Editing a minibinder against a MoaD family protein

A phenylalanine set in a loop of aspartates and glutamates marks one side of the binding site on this target, a MoaD family protein from Eubacteriales. Nearby lies a hydrophobic patch, and the first helix of a 93-residue minibinder was modelled across both. All structures and binding outcomes described here were computed, and none was measured.

Target sequence: MAIYVKFMSYLSNITGTSEYHIKNPCKTMEDVMEHLMDQFPDLREELFDEFGDIGYIYQIILNGRRILWPGEKEISVLPGDEILFLAFLGGG

Starting binder: DAVKYGLRKQRAYLKSVRHFVKAMGSDIDKDDLRNSMNSVISAAKSISGNPDFQDAVRDAANDVISQYNAGDVDGAVDALQDLIDVFDAEIDA

This is the structural model for those sequences.
């Protein structure tokens, strides 16, 4: 079973797809993120600032729960998990 | 130093906002954009005591709001670049 990744809003224009399935073994969100950033280098440039921090307008949702990056990077992932990347202009 | 760190964080935020506005076009909630620009104006006052910088930020941020409200998305994107350039100049000052 794969890990299912969805890119919402304009992020799908950056990746060239709205959905991506990770079939490689991943144990943590850090493994997932490194795989995605290797697969989609333009996404790395969009999500992270010069300090390596995720930009304020972006959210990562694991199985319907927002996760903090990098604070929760060691959260375990399992085949069948769903991960959403989204952007919204609000809350500062 | 803490001032330059704050300036760079706001600059990074603005780059994301510019990409968002460019990509979303006319589909952005005008209140959300106004609140975003007002937060940048407030942050500029908190980060740096330079009144010329504070004035330049307010003027450029208000231009973003005005251009977008007039339906000129490209103008709003250009005004966001002007706003980023104001932060660049203060970082280098």
């Amino acid at each position: 079973m794969a890990i299912y990744v969805k890119f919402m809003s304009y992020l799908s224009n950056i990746t060239g797809t709205s959905e991506y399935h990770i079939k490689n073994p991943c144990k943590t969100m850090e493994d997932v993120m490194e795989h995605l950033m290797d697969q989609f280098p333009d996404l790395r440039e969009e999500l992270f600032d010069e300090f390596g921090d995720i930009g304020y307008i972006y959210q990562i949702i694991l199985n319907g729960r927002r996760i903090l990056w990098p604070g929760e990077k060691e959260i375990s992932v399992l085949p069948g998990d769903e991960i959403l990347f989204l952007a919204f202009l609000g809350g500062g | 130093d803490a001032v330059k760190y704050g300036l760079r964080k706001q600059r990074a935020y603005l780059k994301s906002v510019r990409h968002f506005v460019k990509a979303m076009g006319s589909d952005i909630d005008k209140d959300d954009l106004r609140n975003s620009m007002n937060s940048v104006i407030s942050a500029a006052k908190s980060i740096s005591g330079n009144p010329d910088f504070q004035d330049a930020v307010r003027d450029a941020a208000n231009d973003v709001i005005s251009q977008y409200n007039a339906g000129d998305v490209d103008g709003a994107v250009d005004a966001l670049q002007d706003l980023i350039d104001v932060f660049d100049a203060e970082i280098d000052a």

Each variant was made from the best design so far and compared with it. Edited residues always belong to the binder.

1. The edit tyrosine 5 to glutamine ranked far lower than the starting design. Tyr5, in the first helix, had rested against the target's Phe51. With glutamine, the complex could not be modelled with confidence, so its contacts are unknown. A flexible polar side chain may be a poor substitute for one ring meeting another.

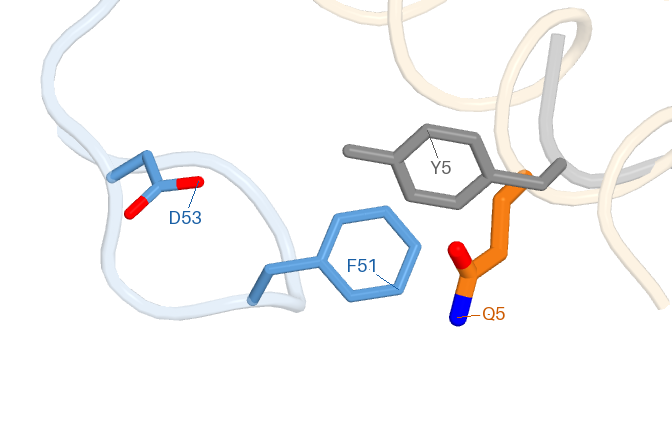
Tyrosine 5 to glutamine near the target's Phe51 and Asp53, with the old side chain gray, the new one orange and target residues blue. In every panel, a dashed line is a polar contact in that particular model; the text counts only contacts that most of the models share.

2. Changing alanine 23 to glycine was predicted to boost binding, and the edit was carried forward. Ala23, in the first helix, had leaned on the target's Tyr10, which glycine only grazed. Removing the methyl group may have let the helix settle more comfortably, though reduced contact alone does not explain the gain.

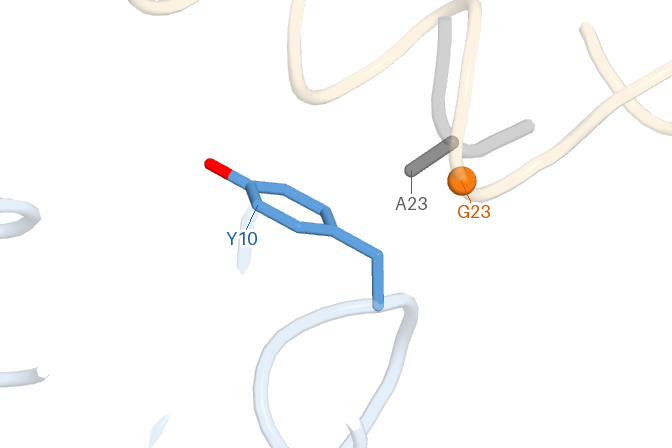
Alanine 23 to glycine beside the target's Tyr10.

3. Replacing tyrosine 5 with leucine had a strongly negative predicted effect. Leucine still reached the target's Phe51, so hydrophobic contact was apparently not enough. Its branched side chain lacks both the flat face and the hydroxyl of tyrosine.

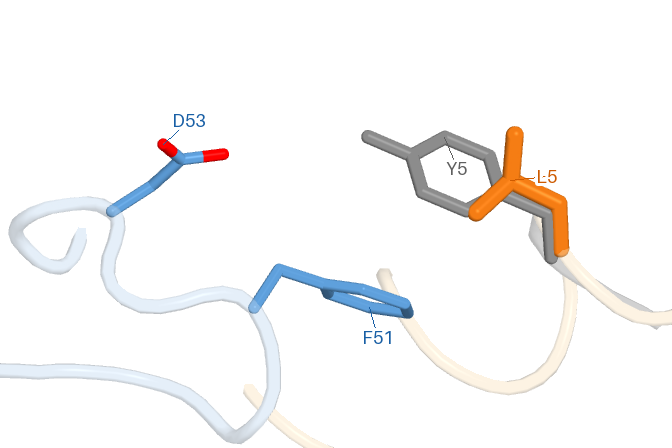
Tyrosine 5 to leucine near the target's Phe51 and Asp53.

4. The edit arginine 8 to tyrosine was predicted to diminish binding sharply. Arg8, in the first helix, had lain against the target's Glu50 and Phe51 and formed a salt bridge with Glu50. Tyrosine kept the packing but could not supply the salt bridge, suggesting that positive charge matters beside this acidic loop.

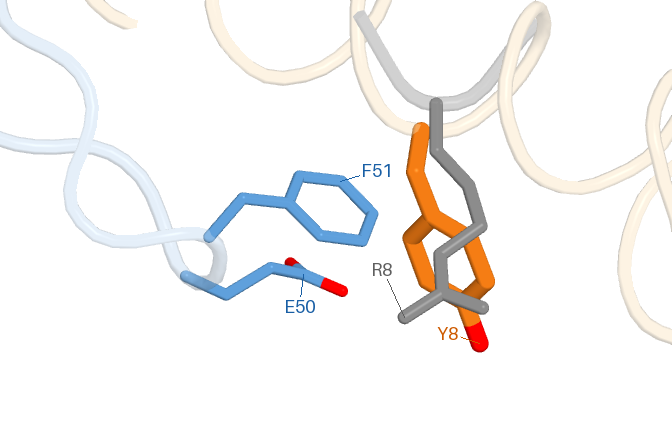
Arginine 8 to tyrosine beside the target's Glu50 and Phe51.

5. A variant combining histidine 19 to asparagine with phenylalanine 20 to tyrosine ranked higher and became the best design so far. Both positions are in the first helix. Like histidine, Asn19 touched the target's Tyr10 and Glu46 and hydrogen-bonded to Glu46. Tyr20 stayed among the target's Tyr10, Ile57, Ala87 and Leu89, but lost contact with Phe88. These similar contacts offer no clear reason for the gain, and neither edit can be credited alone.

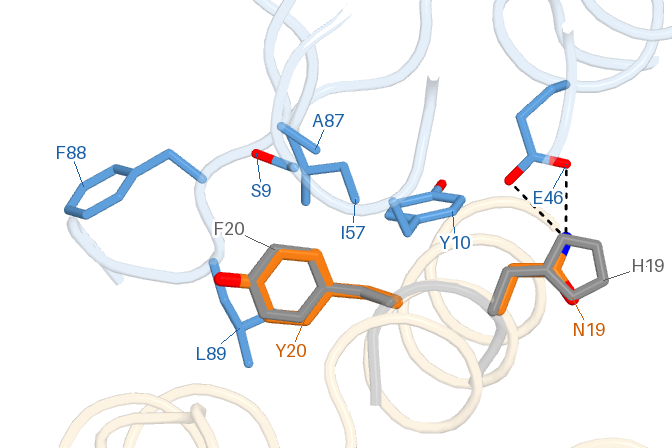
Histidine 19 to asparagine and phenylalanine 20 to tyrosine, with target residues including Tyr10, Glu46, Ile57 and Leu89.

6. Together, arginine 11 to histidine and tyrosine 13 to aspartate were predicted to be highly deleterious. In the first helix, Arg11 had formed a salt bridge with the target's Glu50, while Tyr13 had covered its Tyr56 and Ile57. No reliable binding arrangement emerged for the variant. Histidine is short and mostly uncharged, and aspartate suits hydrophobic neighbours poorly, so either could have been responsible.

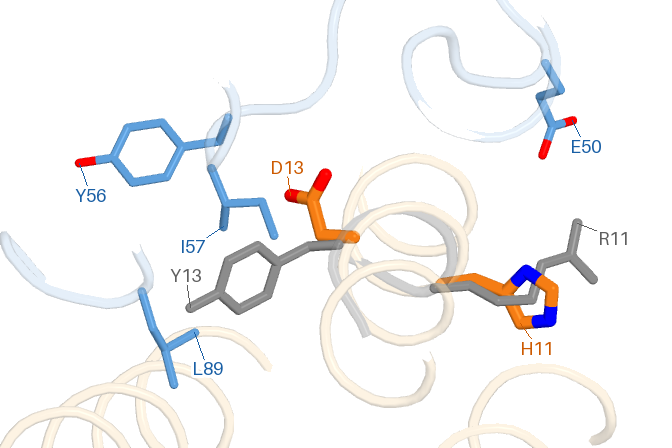
Arginine 11 to histidine and tyrosine 13 to aspartate, laid onto the earlier design's pose near the target's Glu50, Tyr56 and Ile57.

7. Pairing alanine 12 to valine with serine 36 to alanine ranked far lower. Ala12, in the first helix, had sat against the target's Asp49, whereas valine only brushed Asp49, Asp53, Ile54 and Gly55. In the second helix, position 36 nearly lost touch with the target's Leu89. The binder's Arg8 also stopped packing against the target's Glu50. The branched valine may have nudged the helix away, but the two edits cannot be separated here.

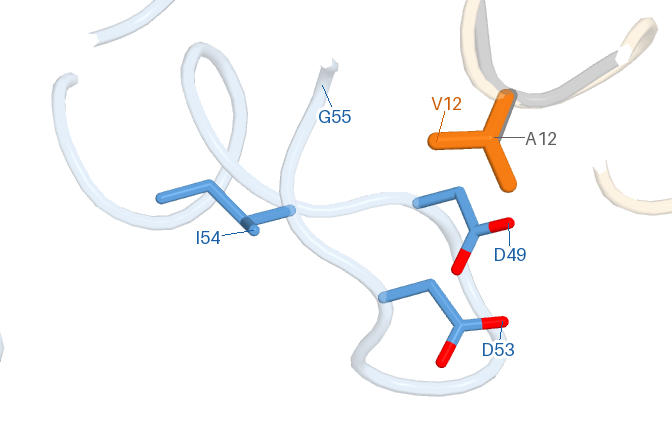
Alanine 12 to valine near the target's Asp49, Asp53, Ile54 and Gly55, with the old binder laid onto the new pose.

8. For alanine 12 to leucine, the predicted effect was strongly negative. Leucine reached beyond the target's Asp49 to Asp53, Ile54, Gly55 and Tyr56, and the binder's Lys15 and Asn19 gained hydrogen bonds to the target backbone. However, the binder's Tyr5 and Arg8 came away from the target's Phe51, and Arg8 lost its packing with Glu50. Bulk at position 12 probably displaced the helix, which would also fit the valine result.

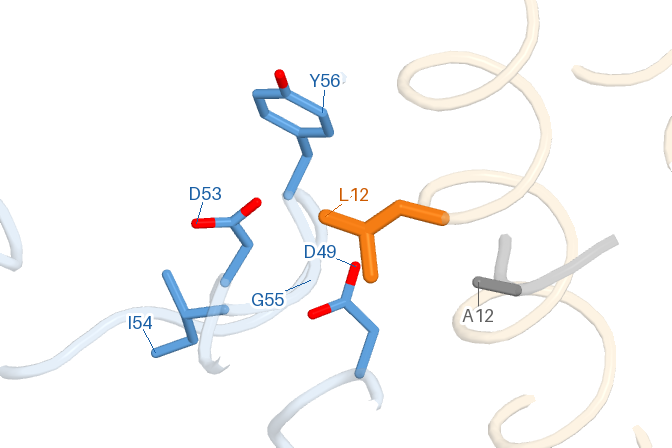
Alanine 12 to leucine beside the target's Asp49 and the stretch from Asp53 to Tyr56.

9. Exchanging tyrosine 5 for tryptophan was predicted to weaken binding greatly. Tryptophan kept the contact with the target's Phe51, and the binder's Tyr20 gained one with the target's Phe88, so the contacts do not account for the drop. Taken with glutamine and leucine, the result suggests a need for tyrosine's particular shape or hydroxyl.

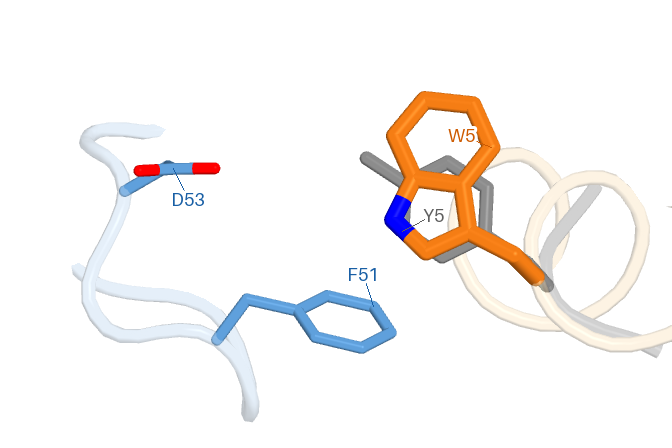
Tyrosine 5 to tryptophan near the target's Phe51 and Asp53.

10. The edit lysine 9 to arginine ranked far below the best design so far. Both side chains, projecting from the first helix, formed salt bridges with the target's Asp49 and Asp53 and touched Phe51. Elsewhere, the binder lost Arg8's packing with Glu50, Ser16's contact with Tyr58 and Asn19's hydrogen bond to Glu46. Accommodating arginine's broader tip may have shifted the helix.

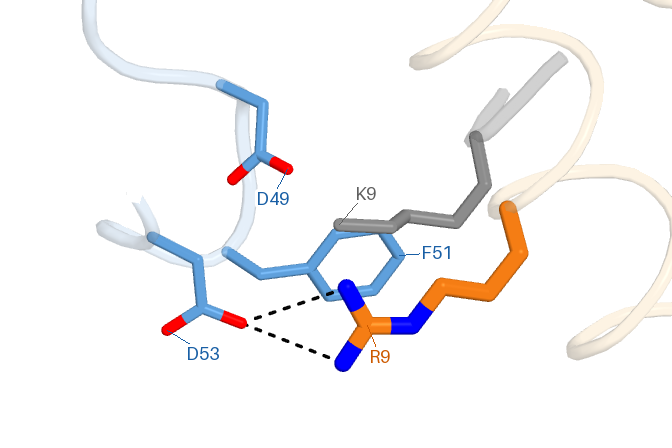
Lysine 9 to arginine among the target's Asp49, Phe51 and Asp53.

11. Changing aspartate 31 to glutamate was predicted to be neutral, and the edit was not kept. Neither residue at this second-helix position made lasting contact with the target, and the charge was unchanged, which probably explains the indifference.

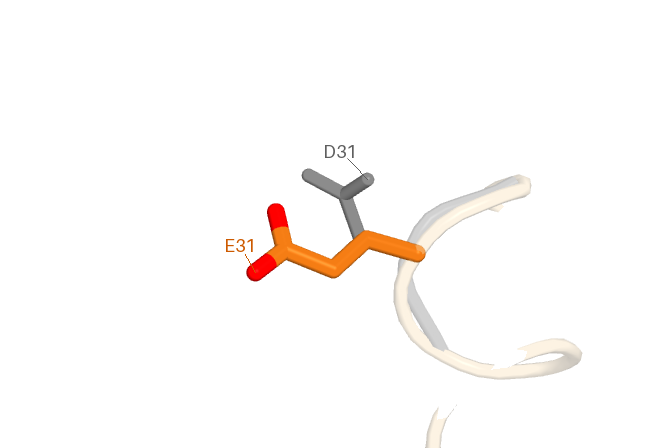
Aspartate 31 to glutamate, with no target residue close enough to be drawn.

12. Combining aspartate 31 to glutamate with glutamine 67 to tyrosine left the ranking about level, and neither edit was retained. Position 67, in the third helix, had no consistent target partner before or after, and nor did position 31. The new ring apparently had nothing on the target to engage.

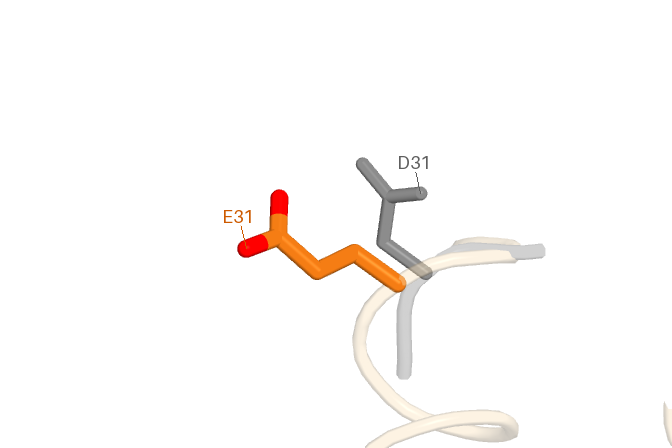
Aspartate 31 to glutamate in the doubly edited variant, with no target residue near enough to be shown.

13. The edit asparagine 19 to arginine was predicted to be very deleterious. Asparagine had hydrogen-bonded to the target's Glu46 and touched Tyr10. Arginine formed a salt bridge with Glu46 but left Tyr10, while the binder's Ser16 and Asp32 lost their respective contacts with the target's Tyr58 and Gly90. The long side chain seems to have cost more in fit than it returned in charge pairing.

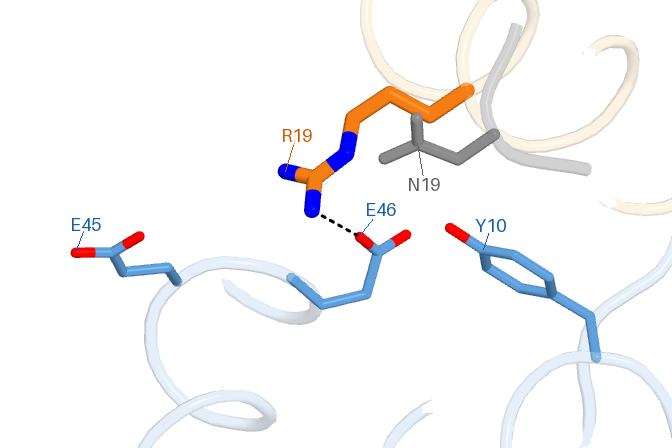
Asparagine 19 to arginine near the target's Tyr10, Glu45 and Glu46.

14. Arginine 11 to phenylalanine, made with serine 16 to asparagine, ranked much lower. Arg11 had paired with the target's Glu50, and Ser16, also in the first helix, had nestled against its Ile57 and Tyr58. The variant's placement was too uncertain to interpret. Lost charge, crowding at position 16 or both may have contributed. Both variants lacking Arg11 fared badly, but each carried a second edit.

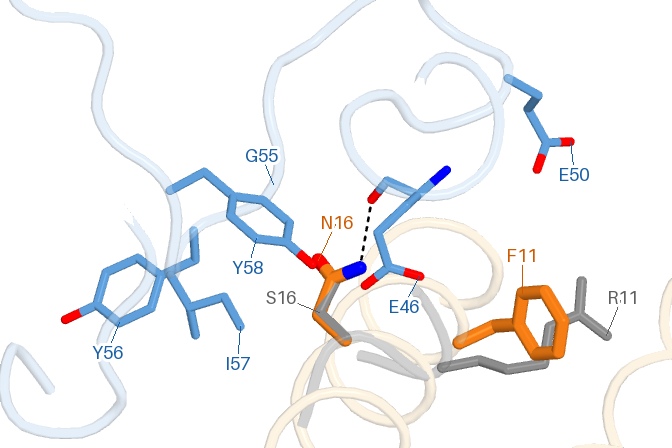
Arginine 11 to phenylalanine and serine 16 to asparagine, with target residues including Glu50, Ile57 and Tyr58.

15. Shortening valine 17 to alanine greatly diminished predicted binding. Val17, in the first helix, had pressed against the target's Leu89, which alanine scarcely reached. The binder's Ser16 also lost contact with the target's Tyr58. Valine's methyl groups probably fill space that alanine leaves empty.

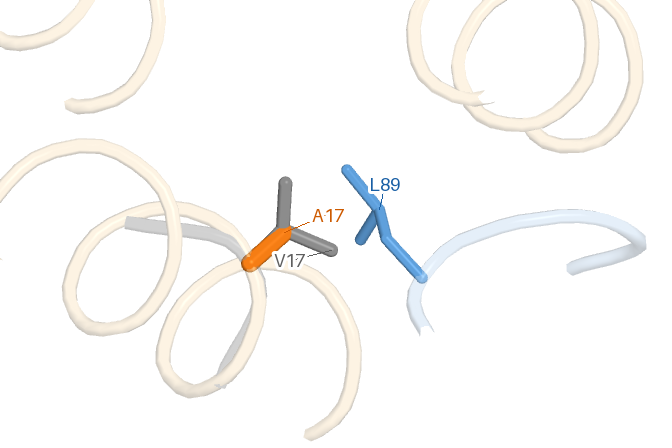
Valine 17 to alanine beside the target's Leu89.

16. With asparagine 19 to arginine and tyrosine 68 to histidine together, the predicted effect was strongly negative. Arg19 formed a salt bridge with the target's Glu46 and a hydrogen bond to its backbone, but again lacked asparagine's contact with Tyr10. Position 68, in the third helix, had no persistent target contact with either residue. Since Arg19 alone had ranked far lower, it was the likelier cause.

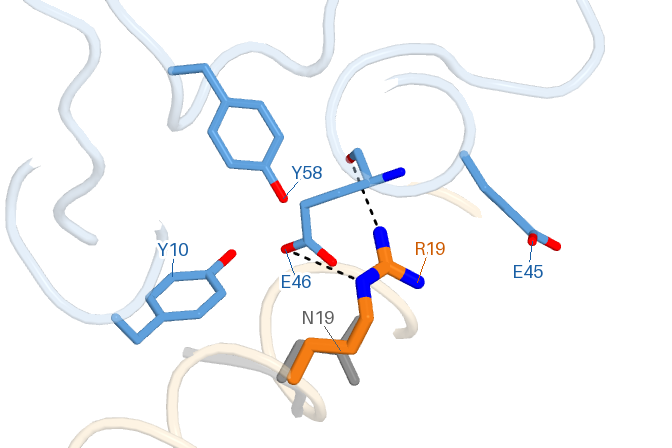
Asparagine 19 to arginine near the target's Tyr10, Glu45, Glu46 and Tyr58.

The best design overall was variant 5, which carried alanine 23 to glycine, histidine 19 to asparagine and phenylalanine 20 to tyrosine. It ranked higher than the start, and its interface was predicted with confidence.

Final binder: DAVKYGLRKQRAYLKSVRNYVKGMGSDIDKDDLRNSMNSVISAAKSISGNPDFQDAVRDAANDVISQYNAGDVDGAVDALQDLIDVFDAEIDA

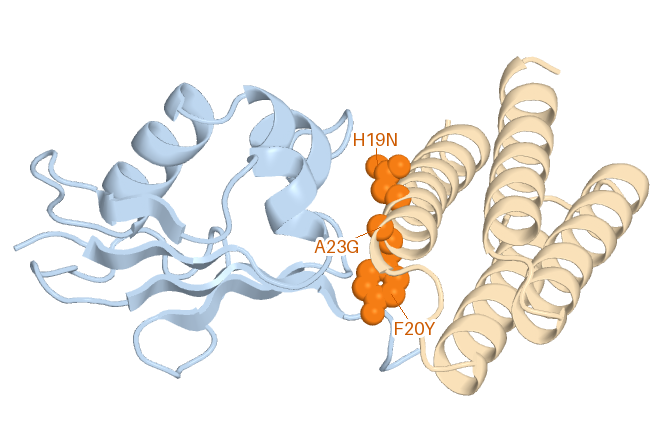
The final complex, with the target pale blue, the binder pale orange and side chains that differ from the start as orange spheres.

The predictions favor a binder whose first helix carries most of the interface. At the target's acidic loop, they favor binder Tyr5 against Phe51, Lys9 between Asp49 and Asp53, Arg8 against Glu50 and Phe51, and a small residue at position 12. Arg11 probably helps through its salt bridge with Glu50.

At the hydrophobic patch, the favored binder has Val17 against the target's Leu89 and an aromatic ring at position 20, with Leu33 and Ser36 also meeting Leu89 from the second helix. Its Tyr13 and Ser16 lie against the target's Tyr56 to Tyr58, though neither was tested alone. Near the target's Tyr10, the predictions favor glycine at 23 and a compact hydrogen-bonding residue at 19.

They disfavor replacing Tyr5, removing the charge at 8, adding bulk at 12, trimming Val17 and putting arginine at 9 or 19. Edits at 31 and 67 made little difference, and new contacts brought no predicted benefit when they came at the expense of the existing fit.